Designing a minibinder for a fungal oxidoreductase

The site on this oxidoreductase from leotiomyceta poses a problem of mixed chemistry. Glycine-rich loops expose backbone groups, acidic and basic side chains lie among hydrophobic ones, and any polar group that a binder covers must give up some of its water. Here a 94-residue minibinder is altered a few positions at a time, and each design is compared with the best so far, called the parent. All structures and shifts in binding are computed from modelled interfaces rather than measured.

Target sequence: MAAKAVAVIAGVGPGTGASIARRFAKSYAVALLARNPDNYQPIVREISSSGGHAVGISTDVTDEKSVKGAFTEITKTFPGAPLAAAIYNVGGGLVRKPFLELSGQEFEAGFASNGLGAFHFSQAAIPLLLKGLNLEYPPTLIFTGATASLKGSARLAPFTTGKFALRALSQSLAREFGPQGIHVSHVIVDGIIDIERTKQIHFDAPDAKLDPNSIADTYWYLHSQPRTTFTQEIDLRPYVEKW

Starting binder: HNLEDVRATLQYYEDNFDEFIDEFDDDGGDYATALAALHFKVAERVAEILGVDPDDFVNFMRDYLRDQGRSISDADIDDDIFLEIAEEYERRIR

Structure prediction before any mutation:
Amino acid sequence: MAAKAVAVIAGVGPGTGASIARRFAKSYAVALLARNPDNYQPIVREISSSGGHAVGISTDVTDEKSVKGAFTEITKTFPGAPLAAAIYNVGGGLVRKPFLELSGQEFEAGFASNGLGAFHFSQAAIPLLLKGLNLEYPPTLIFTGATASLKGSARLAPFTTGKFALRALSQSLAREFGPQGIHVSHVIVDGIIDIERTKQIHFDAPDAKLDPNSIADTYWYLHSQPRTTFTQEIDLRPYVEKW
Amino acid sequence: HNLEDVRATLQYYEDNFDEFIDEFDDDGGDYATALAALHFKVAERVAEILGVDPDDFVNFMRDYLRDQGRSISDADIDDDIFLEIAEEYERRIR
Repeated sequence: MAAKAVAVIAGVGPGTGASIARRFAKSYAVALLARNPDNYQPIVREISSSGGHAVGISTDVTDEKSVKGAFTEITKTFPGAPLAAAIYNVGGGLVRKPFLELSGQEFEAGFASNGLGAFHFSQAAIPLLLKGLNLEYPPTLIFTGATASLKGSARLAPFTTGKFALRALSQSLAREFGPQGIHVSHVIVDGIIDIERTKQIHFDAPDAKLDPNSIADTYWYLHSQPRTTFTQEIDLRPYVEKW
Repeated sequence: HNLEDVRATLQYYEDNFDEFIDEFDDDGGDYATALAALHFKVAERVAEILGVDPDDFVNFMRDYLRDQGRSISDADIDDDIFLEIAEEYERRIR
């Protein structure tokens, strides 16, 4: 049987995004959006070889036409399948520089993926999520934040401004579309993720790294919550972390 | 002196932060992981310059940061903080 619904994940690399993709692929066809196909193709192959349904679409979230094209491609690839979940996990914008040395272009670039990109993604996704109100679980829109969503550190003005804007957008959309049945949630994920590139990093304390599968299980838990009990914001860190 | 070489190296990493962080960043937004990887690379280089065991220096750095309420993945750990850690480590091992 063709997939009954689709989950869209923007911002896929080997950590959080890949684990979310694997978890949601157990239930849905998944569309993986990233600028560089090298970041999503291994996951697409893994899901497909296991009998799941996945497509990768090269997408620049800061380009409105690119985002619209990606969602058009999703509806063509999975005709008739409603959108069950949309997850915005996009990277970029990490700029550290003395404030008086920043150009306007550098500031805008540091903000673009977390502010403008999130706007484009949400504006394209929400109409499709509204068509999924009768699915088993509430249609879900999740934004991935960071400590920079909560803390404006020195020399990080472009990045932190973007992350605060992303959090603000999540709150506005939750208030507007929650009453219509869309679960909008903001997830703070911060800590070292236990993946191949971090294997050489050792801590005295046990369980000091985030388990990527445990992160993905939390995103699924948010999606599976009933409309009587929507989580608005959640903060995920290893127990040893301070921020 | 060794601390002068540490200072110059730390300034090189700071002056080129965008280039170094791009090496560890990807489309997936795992910023704390990228920062921790970069900071471990910098700490290993500092240990090499000081002629000390990298694992011991990294453990000292993490404990030092933890006592200040910080993590090795914090985005505001810059060259000044790294130099402070290197200076304190040298005082410890004397």

At the start, the binder's first helix lays F17 and I21 against target L94. An acidic loop follows, with D27 reaching target R35. The second helix meets target F159 and I192, the third meets target F203, and a later loop runs past target R96.

The first design, G28D+Y31D+S73H, is predicted to boost binding and becomes the parent. In the acidic loop, G28 offered only a backbone hydrogen bond to target N89, whereas D28 bonds with N89 and the backbone of target G13, G15 and G17. Such glycine-rich loops often cradle anions. In the second helix, D31 replaces tyrosine's packing against target K163 with a salt bridge, and in the later loop H73 gains a hydrogen bond to target D190. Any of these could contribute.

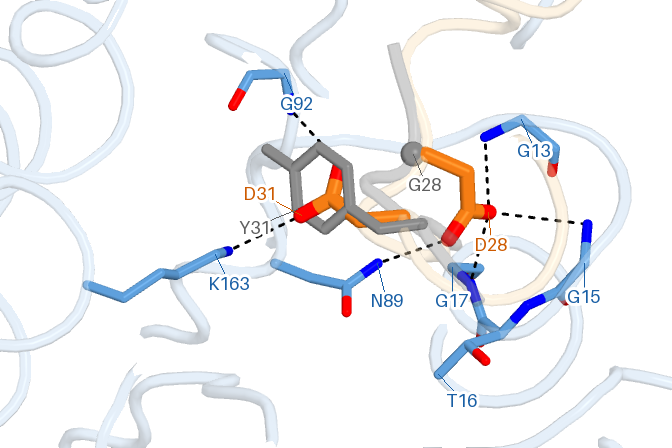
G28D and Y31D, with old side chains in gray and new ones in orange, beside target G13, G15, G17, N89 and K163 in blue. Throughout, dashed lines are the polar contacts of just the one model drawn; a bond that most other predictions lack is treated as absent in the text.

F17E+F24E+D28S is predicted to destabilize the complex greatly. In the first helix, E17 forms a salt bridge with target R96 but gives up the ring's contact with target L94, and position 24 loses its backbone bond to target R197. S28 trades the aspartate's network for a backbone bond to target G91. The new charge pairing apparently cannot repay these losses.

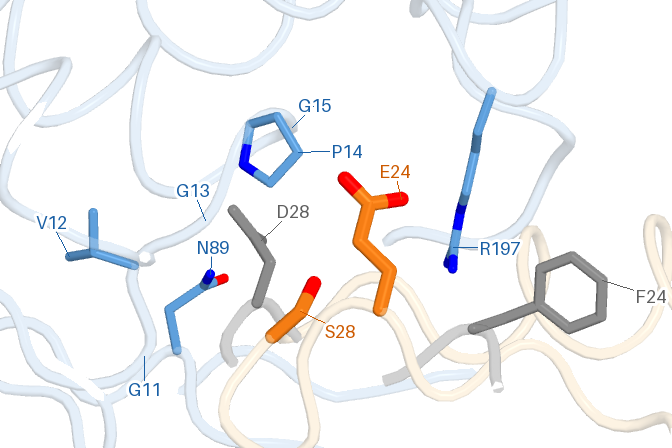
D28S and F24E with target G11 through G15, N89 and R197.

With E14D+R66S, the model predicts a boost in binding, and both changes are kept. The shorter D14, in the first helix, preserves the salt bridges to target R96 and R155. In the third helix, R66 held a positive charge near target K242, which serine only grazes. Relief of that repulsion is a plausible cause, though neither change is tested alone.

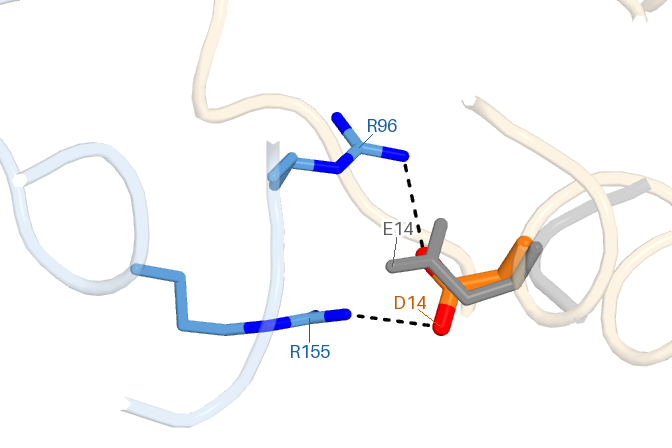
E14D with target R96 and R155.

F17Y+L35E+I77F is predicted to diminish binding sharply. Y17 still rests on target R96 but no longer on target L94. In the second helix, E35 sets a carboxylate against that same leucine, probably a poor substitute for a hydrocarbon neighbor. In the later loop, F77 loses the backbone bond to target R96 and finds no lasting partner.

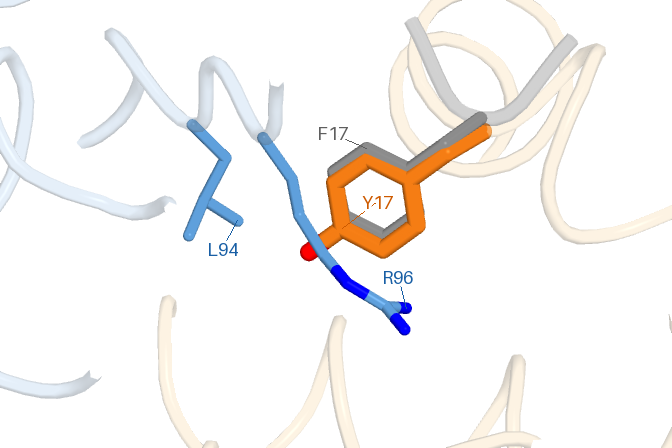
F17Y with target L94 and R96.

Predicted binding is essentially unchanged by D63R+I77V, so the parent stays. V77 keeps the backbone bond to target R96, which evidently does not require isoleucine. Position 63 in the third helix, previously without a steady partner, now forms a salt bridge with target D204, and binder R62 switches its own bridge from target E241 to D204. The rearrangement brings no clear advantage.

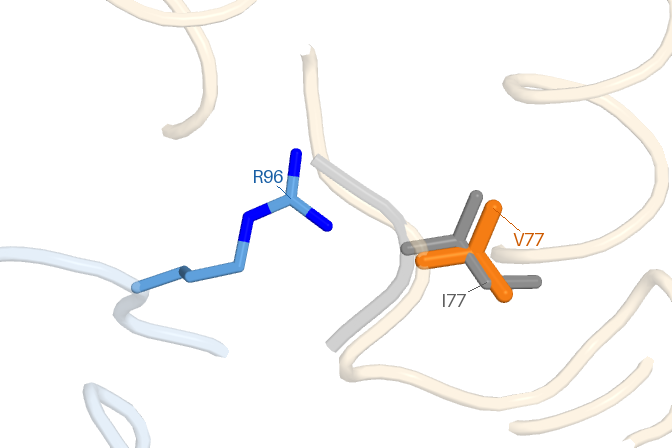
I77V with target R96.

For F40H+Q68N+A75M, the prediction is a strongly destabilized complex. H40 in the second helix touches target Q200 and I201 as phenylalanine did, and position 68 in the third remains out of contact. In the later loop, M75 keeps alanine's contacts and also reaches target L94 and F159. These local contacts do not explain the result, although elsewhere binder A32 leaves target D190 and G191, and binder D27 loses its backbone bond to target V12.

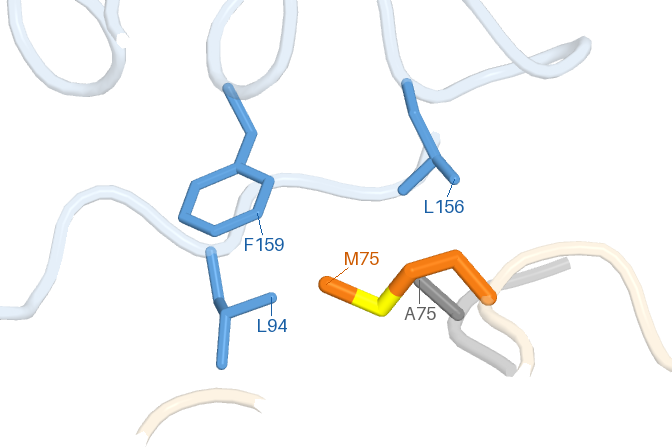
A75M with target L94, L156 and F159.

D27M+D28K+D31E is predicted to leave binding about level and is not adopted. M27 abandons aspartate's salt bridge to target R35 and its hydrogen bonds, lying instead against target P14, I195 and R197. K28 leaves the glycine-rich loop for a backbone bond to target G92, while E31 retains the bridge to target K163. The binder loop seems to find an alternative arrangement that offsets what it loses.

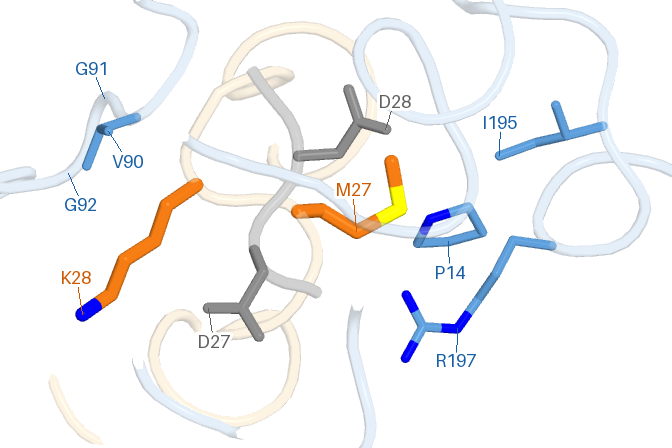
D28K and D27M, with the old binder laid onto the new pose, near target P14, G92, I195 and R197.

The design F24R+D25I+A75D is predicted to diminish binding severely. R24 loses the backbone bond to target R197 and brings a like charge close to it, and binder D26 also loses its salt bridge there. I25 touches that arginine but forfeits aspartate's bridge to target R35. D75 exchanges a backbone bond to target R96 for a hydrogen bond to target S153. Poorer charge matching around the acidic loop may be responsible.

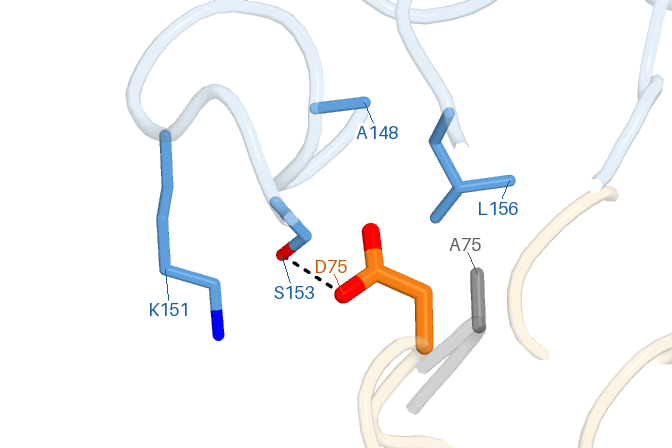
A75D with target A148, K151, S153 and L156.

A large destabilization is predicted for F17N+R62Q. In the parent, F17 covers target L94 and R96, while R62 in the third helix lies on target F203, bonds to the backbone of target V240 and pairs with target E241. The amides remove a hydrophobic ring and a positive charge, but this design cannot be placed reliably on the target, so its contacts and the cause remain uncertain.

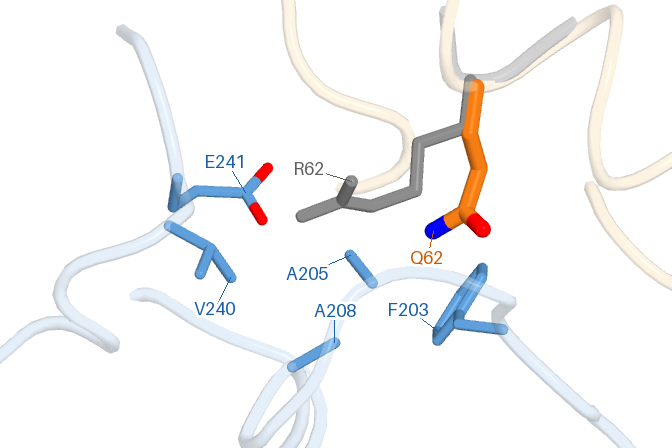
R62Q, with the variant laid onto the parent's pose, near target F203, V240 and E241.

D27I+F40T+D76Y is expected to diminish binding greatly. I27 touches target V12, G13 and N39, but its hydrocarbon side chain cannot reproduce aspartate's hydrogen bonds or bridge to target R35. The smaller T40 keeps target I201 and loses Q200. In the later loop, Y76 gains contact with target A154 but drops the hydrogen bond to target S153. Packing seems a poor exchange for polar bonds in this arrangement.

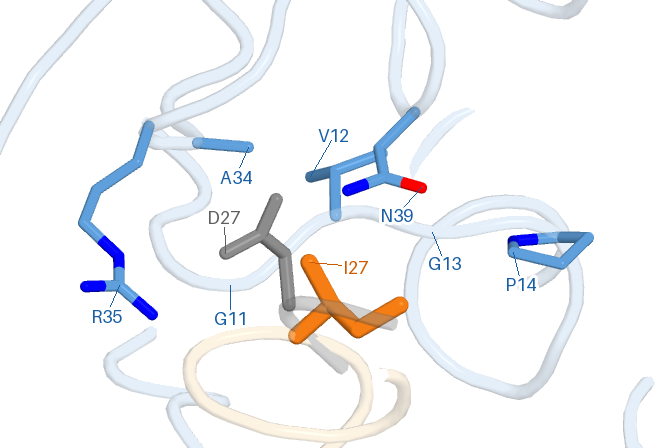
D27I with target V12, G13, A34, R35 and N39.

Combining D25I+D55Y+R62M is predicted to destabilize the complex severely. I25, now against target G92, again lacks the bridge to target R35. In the third helix, Y55 meets target H202 just as aspartate did. M62 retains contact with target F203 but has no bonds to target V240 or E241, suggesting that it imitates arginine's aliphatic stem without replacing its charged tip.

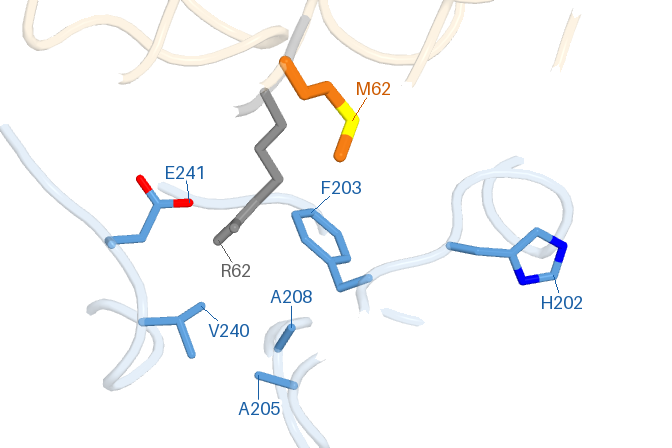
R62M with target H202, F203, V240 and E241.

L35I+V58A+I72F is predicted to stabilize the complex, and this design becomes the parent. I35 keeps a hydrocarbon against target L94. Beside target F203, A58 in the third helix largely withdraws, while F72 in the later loop replaces an aliphatic contact with an aromatic one. Binder D18 gains a bond to the backbone of target R96, and binder S71 swaps its bond to target E241 for a backbone bond to target K242. A better fit around F203 is plausible, but the contributions cannot be separated.

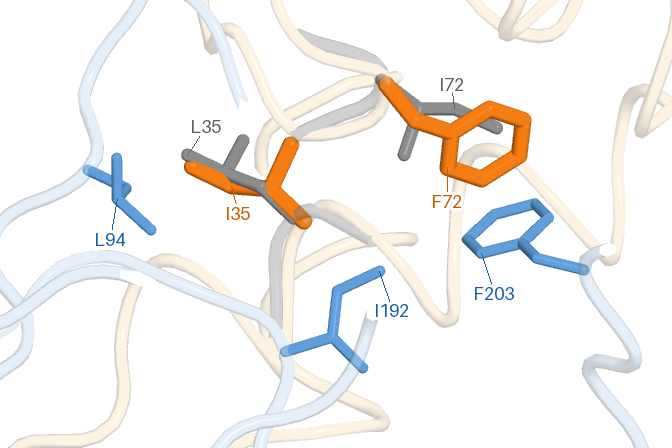
I72F and L35I with target L94, I192 and F203.

With D18I+R62L+D78E, predicted binding diminishes steeply. In the first helix, I18 removes a like charge near target E106 but also loses the bond to the backbone of target R96. L62 keeps only its contact with target F203, shedding arginine's bonds to target V240 and E241. In the later loop, the longer E78 reaches target R155 for a salt bridge, apparently too little to compensate.

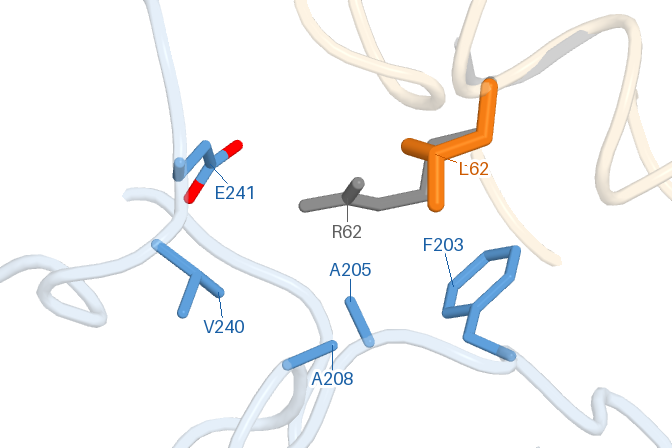
R62L with target F203, V240 and E241.

D27Q+D76L is predicted to destabilize the complex greatly. Q27 merely brushes the site where aspartate bonded to target V12, R35, N36 and N39, and neighboring binder D25 loses its bridge to R35 too. L76 gives up the hydrogen bond to target S153. Each change removes a well-partnered carboxylate, so either could account for the decline.

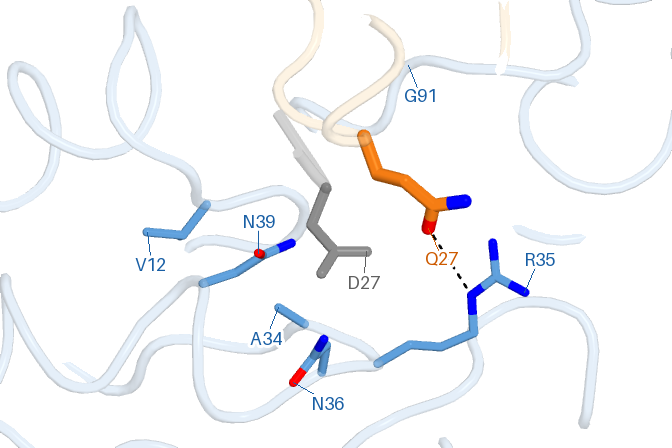
D27Q with target V12, R35, N36 and N39.

The model predicts sharply diminished binding for D27N+A32N+N59L. N27 has nearly aspartate's shape yet makes only glancing contacts, which suggests that charge helps seat this residue beside target R35. In the second helix, N32 replaces alanine's packing on target D190 and G191 with a hydrogen bond to D190. In the third, L59 loses asparagine's bonds to the backbone of target H202 and D204.

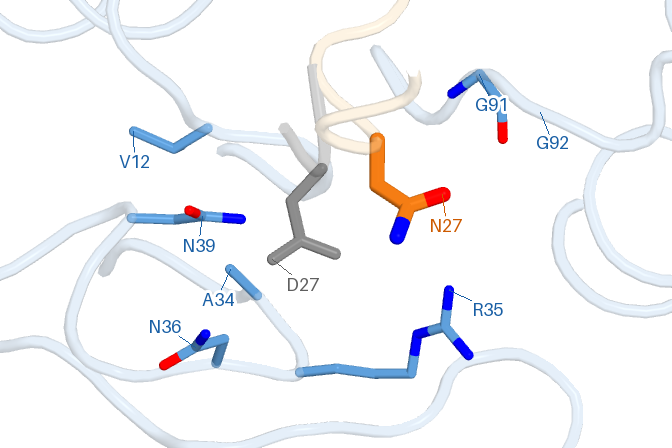
D27N with target V12, R35, N36, N39 and G91.

G29V+D30N+N59A is predicted to destabilize the complex strongly. V29 touches target P14 and loses glycine's backbone bond to target N89. N30 turns from target T16 to the backbone of target V189 and G191, and binder D27 loses its bond to target V12. A branched residue in place of flexible glycine may distort the loop, though A59 also forfeits the third helix's bonds to target H202 and D204.

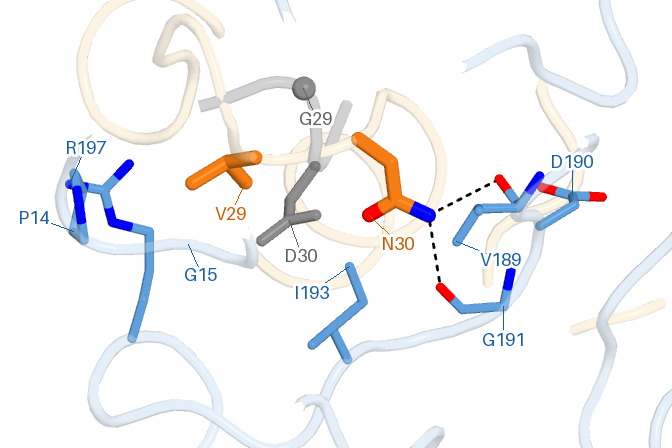
D30N and G29V with target P14, G15, V189, G191 and I193.

The best design overall carries E14D+G28D+Y31D+L35I+V58A+R66S+I72F+S73H. Together these changes are predicted to boost binding greatly over the start, and the interface is modelled with confidence.

Final binder: HNLEDVRATLQYYDDNFDEFIDEFDDDDGDDATAIAALHFKVAERVAEILGVDPDDFANFMRDYLSDQGRSFHDADIDDDIFLEIAEEYERRIR

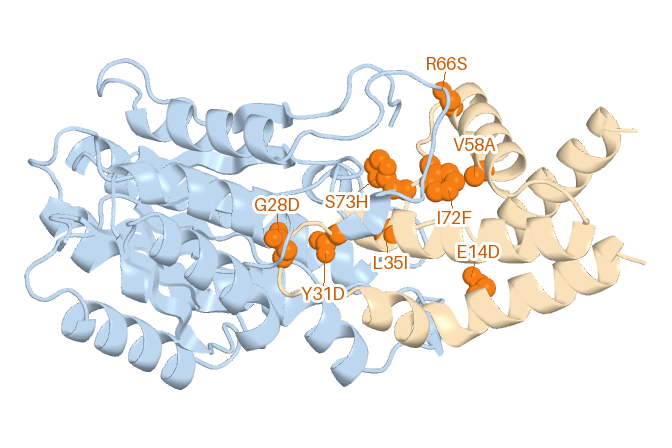
The whole final complex, with the target in pale blue, the binder in pale orange and side chains that differ from the start as orange spheres.

The predictions favor an acidic, flexible binder loop, with D25 and D27 facing target R35, D26 facing target R197, D28 and D30 against the target's glycine-rich loop, and glycine at 29. Just beyond it, a carboxylate at 31 suits target K163. Designs that replace D27 with isoleucine or an amide fare much worse, although the methionine design with K28 and E31 shows that another arrangement can draw level.

Around this polar center, the predictions favor binder F17 and an aliphatic residue at 35 against target L94, and a hydrophobic residue at 72 against target F203. They also favor hydrogen bonding from binder N59, H73 and D76, an acid at 14 for target R96 and R155, and arginine at 62. They argue against polar replacements at 17, neutral ones at 62, and positive charges beside target R197 or K242. Because every design combines changes, each of these preferences is an inference, best supported where different substitutions at one position agree.